The starting design is a 63-residue minibinder against an IrrE N-terminal-like domain-containing protein.

Target: MPMKLDQLCKEFGVELCLFDASDWHSSGFYNPITKVLGVDVNLSEQEQKQVALHELQHKNHFPYQYQLFRERCELDANRNMIHHLLKEELEIAEDHTQFNYLVFMEKYKLKTIADEAMIKEEYLNLVG

Starting design: QPPRRFSRREFARYSYRRFREVLARLGGSTERRRLQAYFVRAIREFMGRGAAREFLRLALEER

Here is the predicted structure of the unmutated complex.
């Protein structure tokens, strides 16, 4: 059964705060020092979960590492989010061979070539 | 229980307060300055200049 956002935050030991991020550059912000995770209140619950999964992976990125390798850290956070969602989809699916990555991308609003490549790679990692 | 909901100003204020609580537990002034500078920069890069400006306003008010 797919994990709800509040359960996800409880398992990670972080405090979830919803806030109006409409004028900010990001839909979420995780502070690993305070363990406060802020997520845009204006997003749907599923979108908020995707933001949370992305932001929580930054707990594994040291501040110095992020300053030097920002793009790599962001790709890693995105891959972690995709991995989690794909794992949940495959647990629900009766037949993994009927997995359709285009349907998955539309459902979770994943649109980039990098997203597509990550989905294909993570699918092989999970079923392969 | 449902997560607490914040306006942007309320969230900036709460985030600053939680950060101050952590800083109060650190002994070394050099480490505190380094973490403070990192936190302000991260706020600017992830959440934008508006959030960073709100942090600065709150810091000046609380002196």
């Amino acid at each position: 059964m797919p994990m709800k956002l509040d359960q996800l935050c409880k398992e990670f030991g972080v405090e979830l705060c919803l806030f109006d991020a409409s004028d900010w550059h990001s839909s979420g912000f995780y502070n690993p020092i305070t363990k406060v995770l802020g997520v845009d209140v204006n997003l749907s619950e599923q979108e908020q979960k995707q933001v949370a999964l992305h932001e929580l992976q930054h707990k594994n990125h040291f501040p110095y590492q992020y300053q030097l390798f920002r793009e790599r850290c962001e790709l890693d956070a995105n891959r972690n989010m995709i991995h989690h969602l794909l794992k949940e989809e495959l647990e629900i699916a009766e037949d993994h061979t009927q997995f359709n990555y285009l349907v998955f991308m539309e459902k979770y609003k994943l649109k980039t070539i990098a997203d597509e490549a990550m989905i294909k790679e993570e699918y092989l990692n999970l079923v392969g | 229980q449902p997560p607490r909901r914040f306006s942007r100003r309320e969230f900036a204020r709460y985030s600053y307060r939680r950060f101050r609580e952590v800083l109060a537990r650190l002994g070394g002034s050099t480490e505190r300055r380094r973490l403070q500078a990192y936190f302000v920069r991260a706020i600017r890069e992830f959440m934008g200049r508006g959030a960073a400006r709100e942090f600065l306003r709150l810091a000046l008010e609380e002196r």

The binder's opening loop runs along a target strand, making backbone hydrogen bonds to the target's L18 and D20. Helix 1 lays F11 against the target's C17, F19 and V36, and pairs R18 with the target's E15. Helix 2 covers the target's F29 and reaches its P63, Y66 and R70.

All structures and binding outcomes here are computed predictions, and none is an experimental finding. Each candidate edits the best design so far, called the parent, and is compared with it.

## Candidate 1

Could F to N at position 11 and A to L at position 42 tighten the binder's hold?

Result: No, a looser hold is predicted. No reliable placement emerges, so only the old contacts can guide us. Asparagine puts a small polar group where the binder's F11 meets a hydrophobic patch, while leucine adds bulk beside the target's F29. Either could hurt.

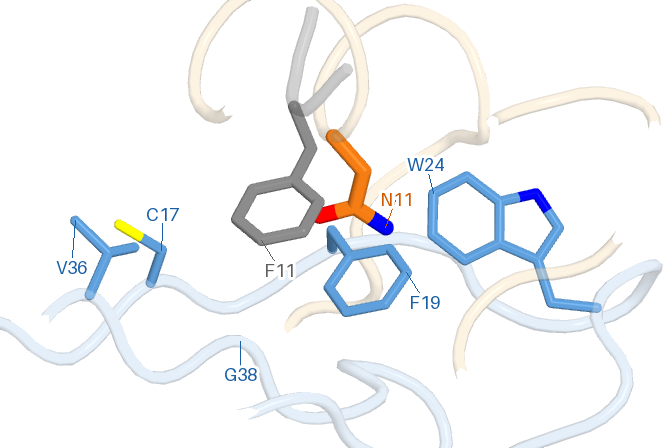
F to N at position 11, overlaid on the parent's pose near the target's C17, F19 and V36, with the old side chain gray, the new orange and the target blue. Throughout, dashed lines are the polar contacts of just the one model drawn; the text follows the consensus of the predictions, so the two can differ.

## Candidate 2

Are R to Y at position 5, L to V at position 35 and F to L at position 46 favourable for binding?

Result: Unfavourable, by prediction, and the pose is uncertain. The binder's R5 lies against the target's L18 and V41, while its L35 only grazes the target's I33. Leucine at 46 gives up a ring that meets the target's F29 and Y66, one plausible cost.

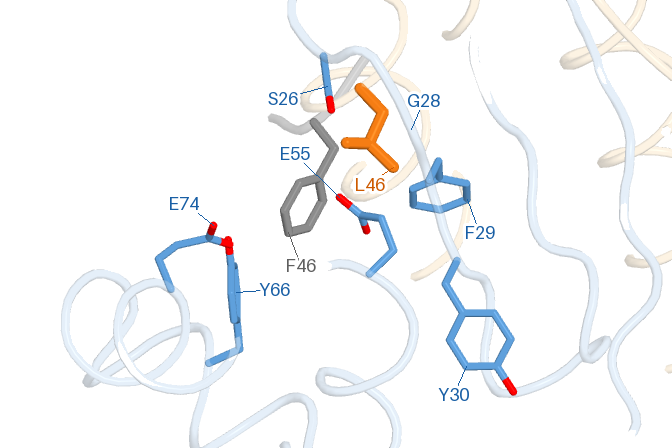
F to L at position 46, overlaid on the parent's pose near the target's F29 and Y66.

## Candidate 3

Do R to D at position 4 and R to H at position 18 improve on the parent?

Result: No, predicted binding declines, with no dependable pose. Histidine is shorter than arginine and mostly uncharged, so it probably loses the salt bridge to the target's E15. Position 4 bonds through its backbone, making aspartate's effect harder to read.

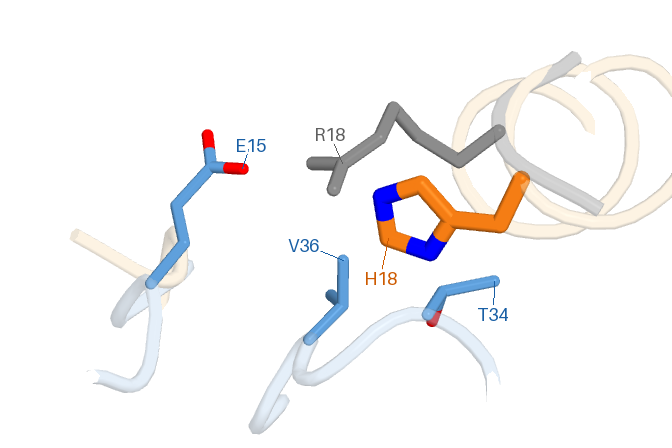
R to H at position 18, overlaid on the parent's pose near the target's E15, T34 and V36.

## Candidate 4

Should we worry about F to Y at position 11 and F to Y at position 46?

Result: Yes, binding is predicted to worsen. Each edit adds just a hydroxyl to a ring in largely hydrophobic surroundings. Burying one without a partner can be costly, though no settled pose shows whether that happens here.

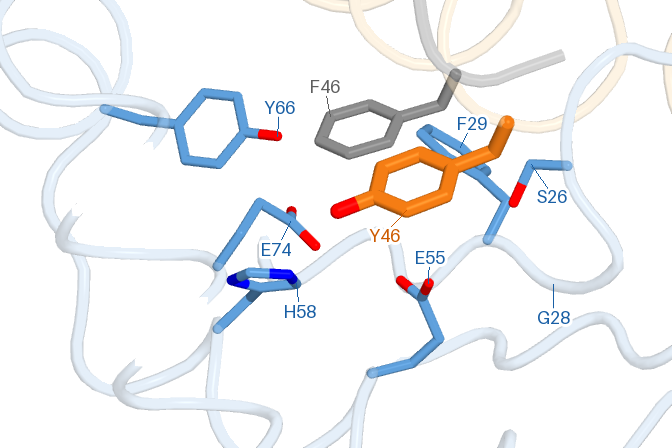
F to Y at position 46, overlaid on the parent's pose near the target's F29, H58 and Y66.

## Candidate 5

What should we expect from R to Y at position 18 and F to M at position 39?

Result: Binding is likely impaired, and the placement is unclear. Tyrosine cannot supply the charge that pairs with the target's E15, and methionine replaces a flat ring against the target's N31 with a flexible chain.

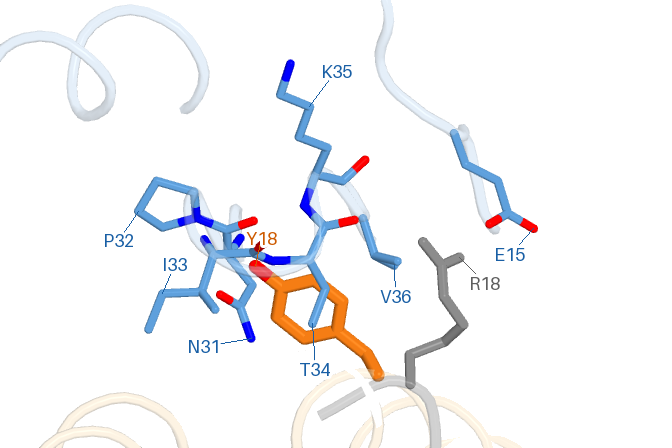
R to Y at position 18, overlaid on the parent's pose near the target's E15, T34 and V36.

## Candidate 6

Could F to L at position 6 and A to F at position 51 give a tighter hold?

Result: Yes, a tighter hold is predicted. The binder's L6 keeps the backbone bonds and the contact with the target's C17, but leaves the target's F19. Position 51, previously against the target's W24, has no consistent partner.

Those changes hardly explain the gain. It may arise elsewhere: the binder's R4 now reaches the target's E15 and C17, and its R41 meets the target's P63. Both edits carry forward.

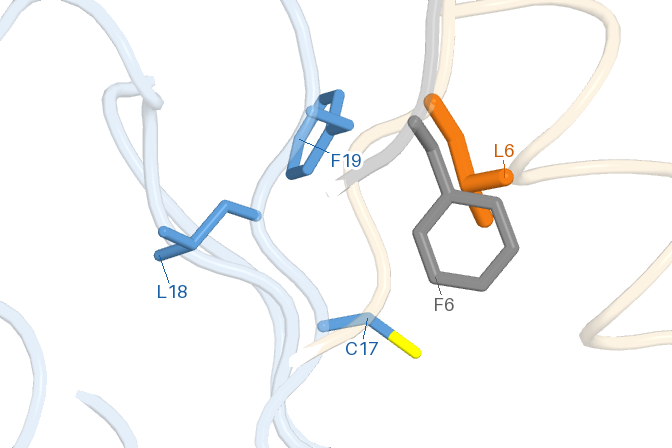
F to L at position 6 beside the target's C17, L18 and F19.

## Candidate 7

Are L to F at position 6 and M to Q at position 47 favourable or unfavourable?

Result: Neither; the prediction looks neutral. Phenylalanine regains the target's F19. Glutamine stays against the target's F29, trading contact with its W24 for a hydrogen bond to its G28 backbone. Gains and losses may cancel, and the parent stays.

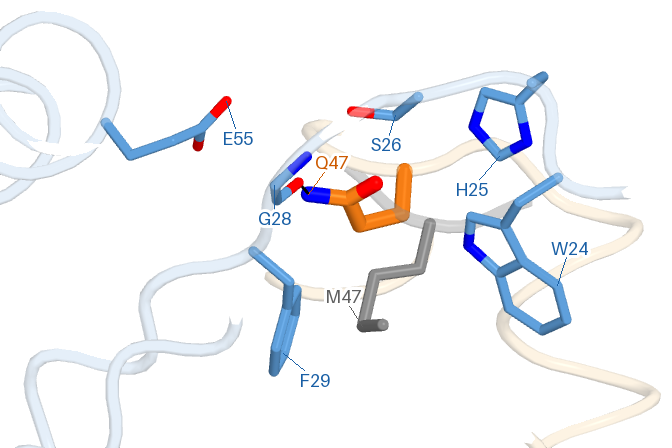
M to Q at position 47 beside the target's W24, G28 and F29.

## Candidate 8

Does binding improve with F to P at position 39 and A to G at position 42?

Result: No, predicted binding is on a par. Position 39 swaps the target's N31 and I33 for its P63, and glycine gives up only glancing contacts. Both residues tend to destabilize helices, yet the pair appears tolerated. Neither is kept.

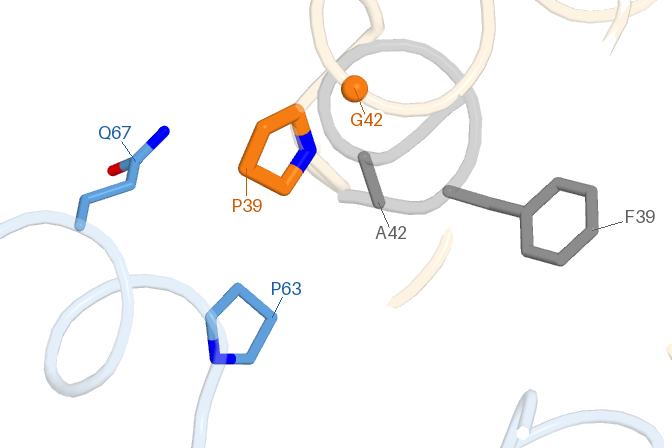
F to P at position 39 and A to G at position 42 near the target's P63 and Q67, with the parent overlaid on the new pose.

## Candidate 9

Might R to Q at position 4, L to R at position 6 and M to G at position 47 wreck binding?

Result: Yes, binding is predicted to worsen sharply, with no trustworthy pose. The edits remove a charge paired with the target's E15, add one beside its nonpolar C17, and strip away a side chain touching its W24 and F29. All could contribute.

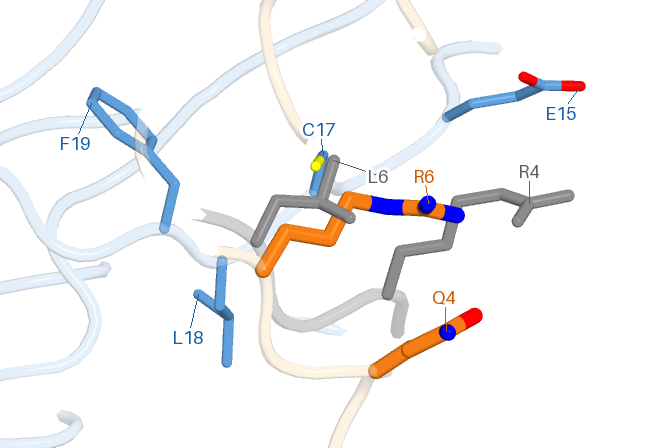
L to R at position 6 and R to Q at position 4 near the target's E15, C17 and L18.

## Candidate 10

What is the outlook for L to I at position 6, F to M at position 19 and R to Y at position 41?

Result: Likely impaired binding, and an unresolved pose. Isoleucine branches close to the backbone and may fit differently against the target's C17. The other edits replace a ring against the target's I33 and an arginine hydrogen-bonded to its Q67.

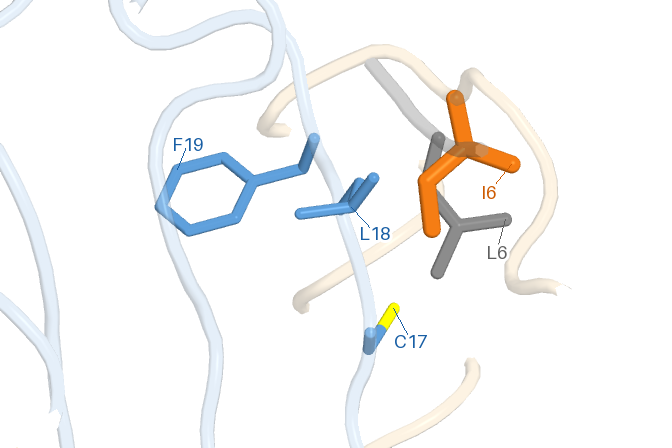
L to I at position 6 beside the target's C17, L18 and F19.

## Candidate 11

Could R to N at position 18 and I to L at position 43 strengthen the hold?

Result: No, the predicted hold is far looser, and the placement doubtful. Short, neutral asparagine cannot form the salt bridge to the target's E15. Leucine looks milder, but could change the fit against the target's F29.

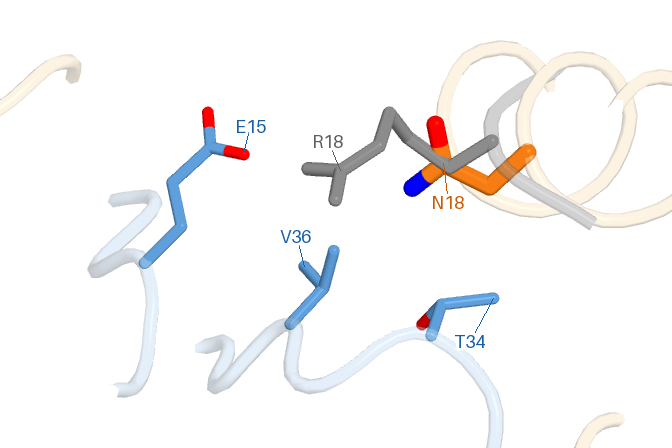
R to N at position 18, overlaid on the parent's pose near the target's E15, T34 and V36.

## Candidate 12

Do P to K at position 3 and E to D at position 45 favour binding?

Result: No, they are predicted to be strongly unfavourable, leaving no clear pose. The binder's P3 offers a rigid, nonpolar surface to the target's L16 and L18, which lysine may not match. Aspartate keeps the charge near the target's Q67 and R70, but is shorter and less suited to a helix.

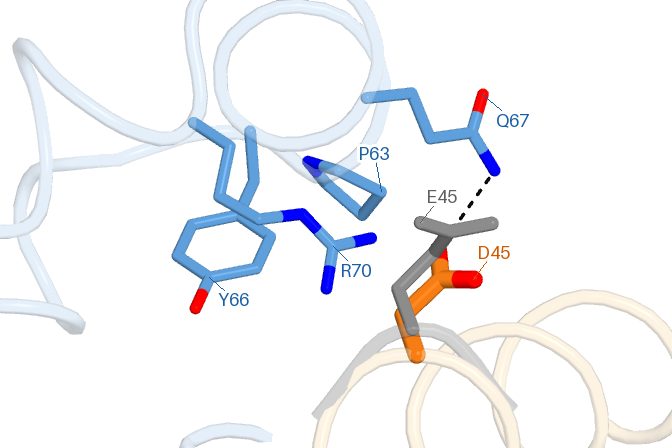
E to D at position 45 near the target's P63, Q67 and R70.

## Candidate 13

Do L to P at position 6, S to M at position 7 and R to K at position 18 beat the parent?

Result: No, predicted binding declines steeply, without a credible pose. Proline lacks a backbone NH, so it may disrupt pairing with the target's L18 and D20. The binder's S7 makes only faint contact and lysine retains the positive charge, leaving proline the likeliest suspect.

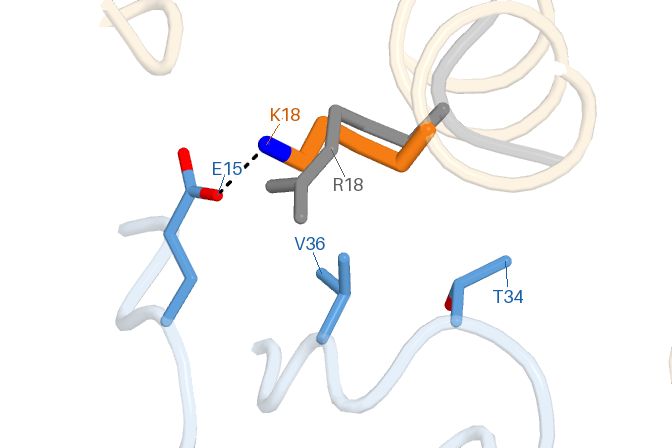
R to K at position 18 near the target's E15, T34 and V36.

## Candidate 14

Are F to L at position 11, S to Q at position 15 and F to Y at position 39 cause for concern?

Result: No, they should greatly enhance predicted binding. The binder's L11 keeps the target's C17 and F19 and adds its F29. Where serine had no lasting contact, glutamine reaches the target's F29 and V36 and hydrogen-bonds to its N31. Tyrosine also bonds to that N31, resting against the target's I33 and T34.

Filling unused space while satisfying a polar side chain may outweigh a lost backbone bond to the target's D20. The credit cannot be divided, and all three edits carry forward.

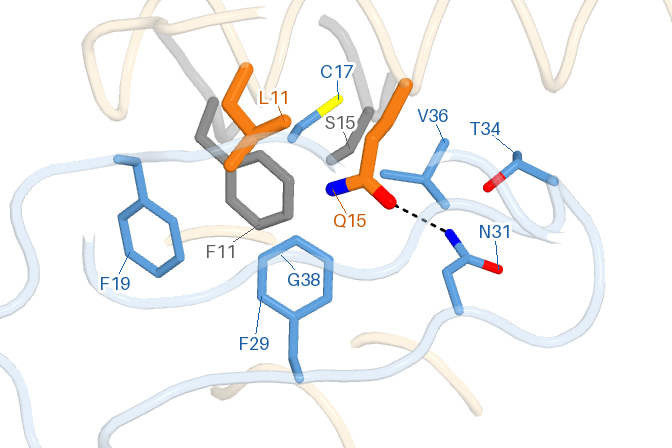
F to L at position 11 and S to Q at position 15 among the target's C17, F19, F29, N31 and V36.

## Candidate 15

How should R to L at position 5, Q to R at position 15 and F to M at position 46 fare?

Result: Binding is likely much impaired, and no firm pose emerges. The binder's R5 only brushes the target, but arginine at 15 may crowd the site by the target's N31. Methionine removes a ring now nestled among the target's H58, H61, F62, P63 and Y66.

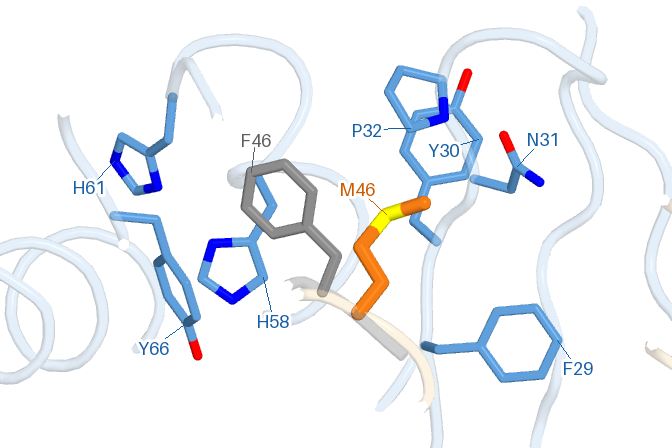
F to M at position 46, overlaid on the parent's pose near the target's H58, H61 and Y66.

## Candidate 16

Could R to K at position 18 and M to Q at position 47 give a firmer hold?

Result: Yes, a firmer hold is predicted. Lysine keeps the salt bridge to the target's E15 but loses the hydrogen bond to its T34. Glutamine retains the target's F29 while leaving its H25 and N31.

Fewer direct contacts do not explain a gain, though the binder's Y14 now touches the target's V36, and its Y39 settles against the target's N31. Both edits are kept, and lysine's showing here suggests it was not the main problem in candidate 13.

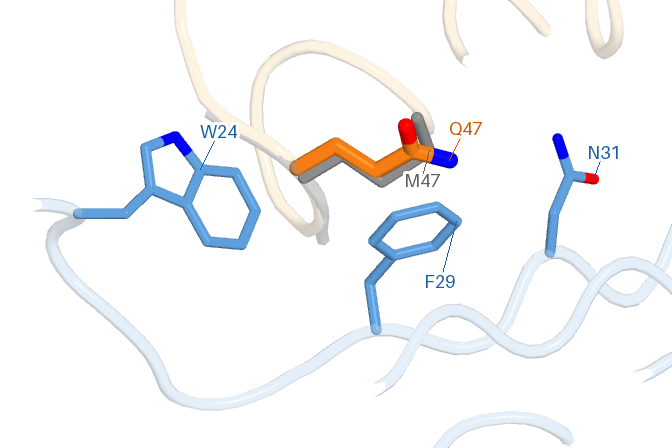
M to Q at position 47 near the target's W24, F29 and N31.

## What this target wants

Candidate 16 is the best design overall, with a confidently modelled interface and far better predicted binding than the start. It combines the edits from candidates 6, 14 and 16.

Final design: QPPRRLSRRELARYQYRKFREVLARLGGSTERRRLQAYYVRAIREFQGRGFAREFLRLALEER

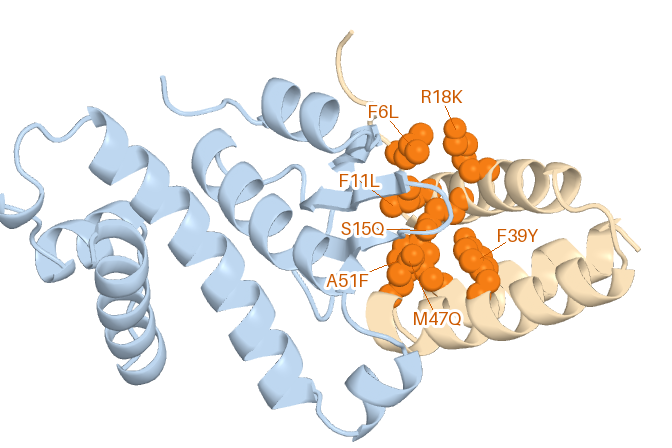
The final complex, with the target pale blue, the binder pale orange and side chains that differ from the start as orange spheres.

Since edits always came in groups, single-position preferences are inferences. The predictions favour a binder loop that pairs with the backbone of the target's L18, with proline at 3, arginine at 4 and leucine or phenylalanine at 6.

On helix 1, they favour leucine at 11 against the target's C17, F19 and F29, and a long, positive side chain at 18 for the target's E15. Glutamine at 15 and tyrosine at 39 supply hydrogen bonds to the target's N31. On helix 2, they favour glutamate at 45 near the target's R70 and phenylalanine at 46 among its H58, F62 and Y66. Methionine or glutamine at 47 can cover the target's F29.

The predictions argue against polar groups at 11, losing the charge at 18, and proline, arginine or isoleucine at 6. Even modest substitutions at 46 appear only in candidates with weaker predicted binding.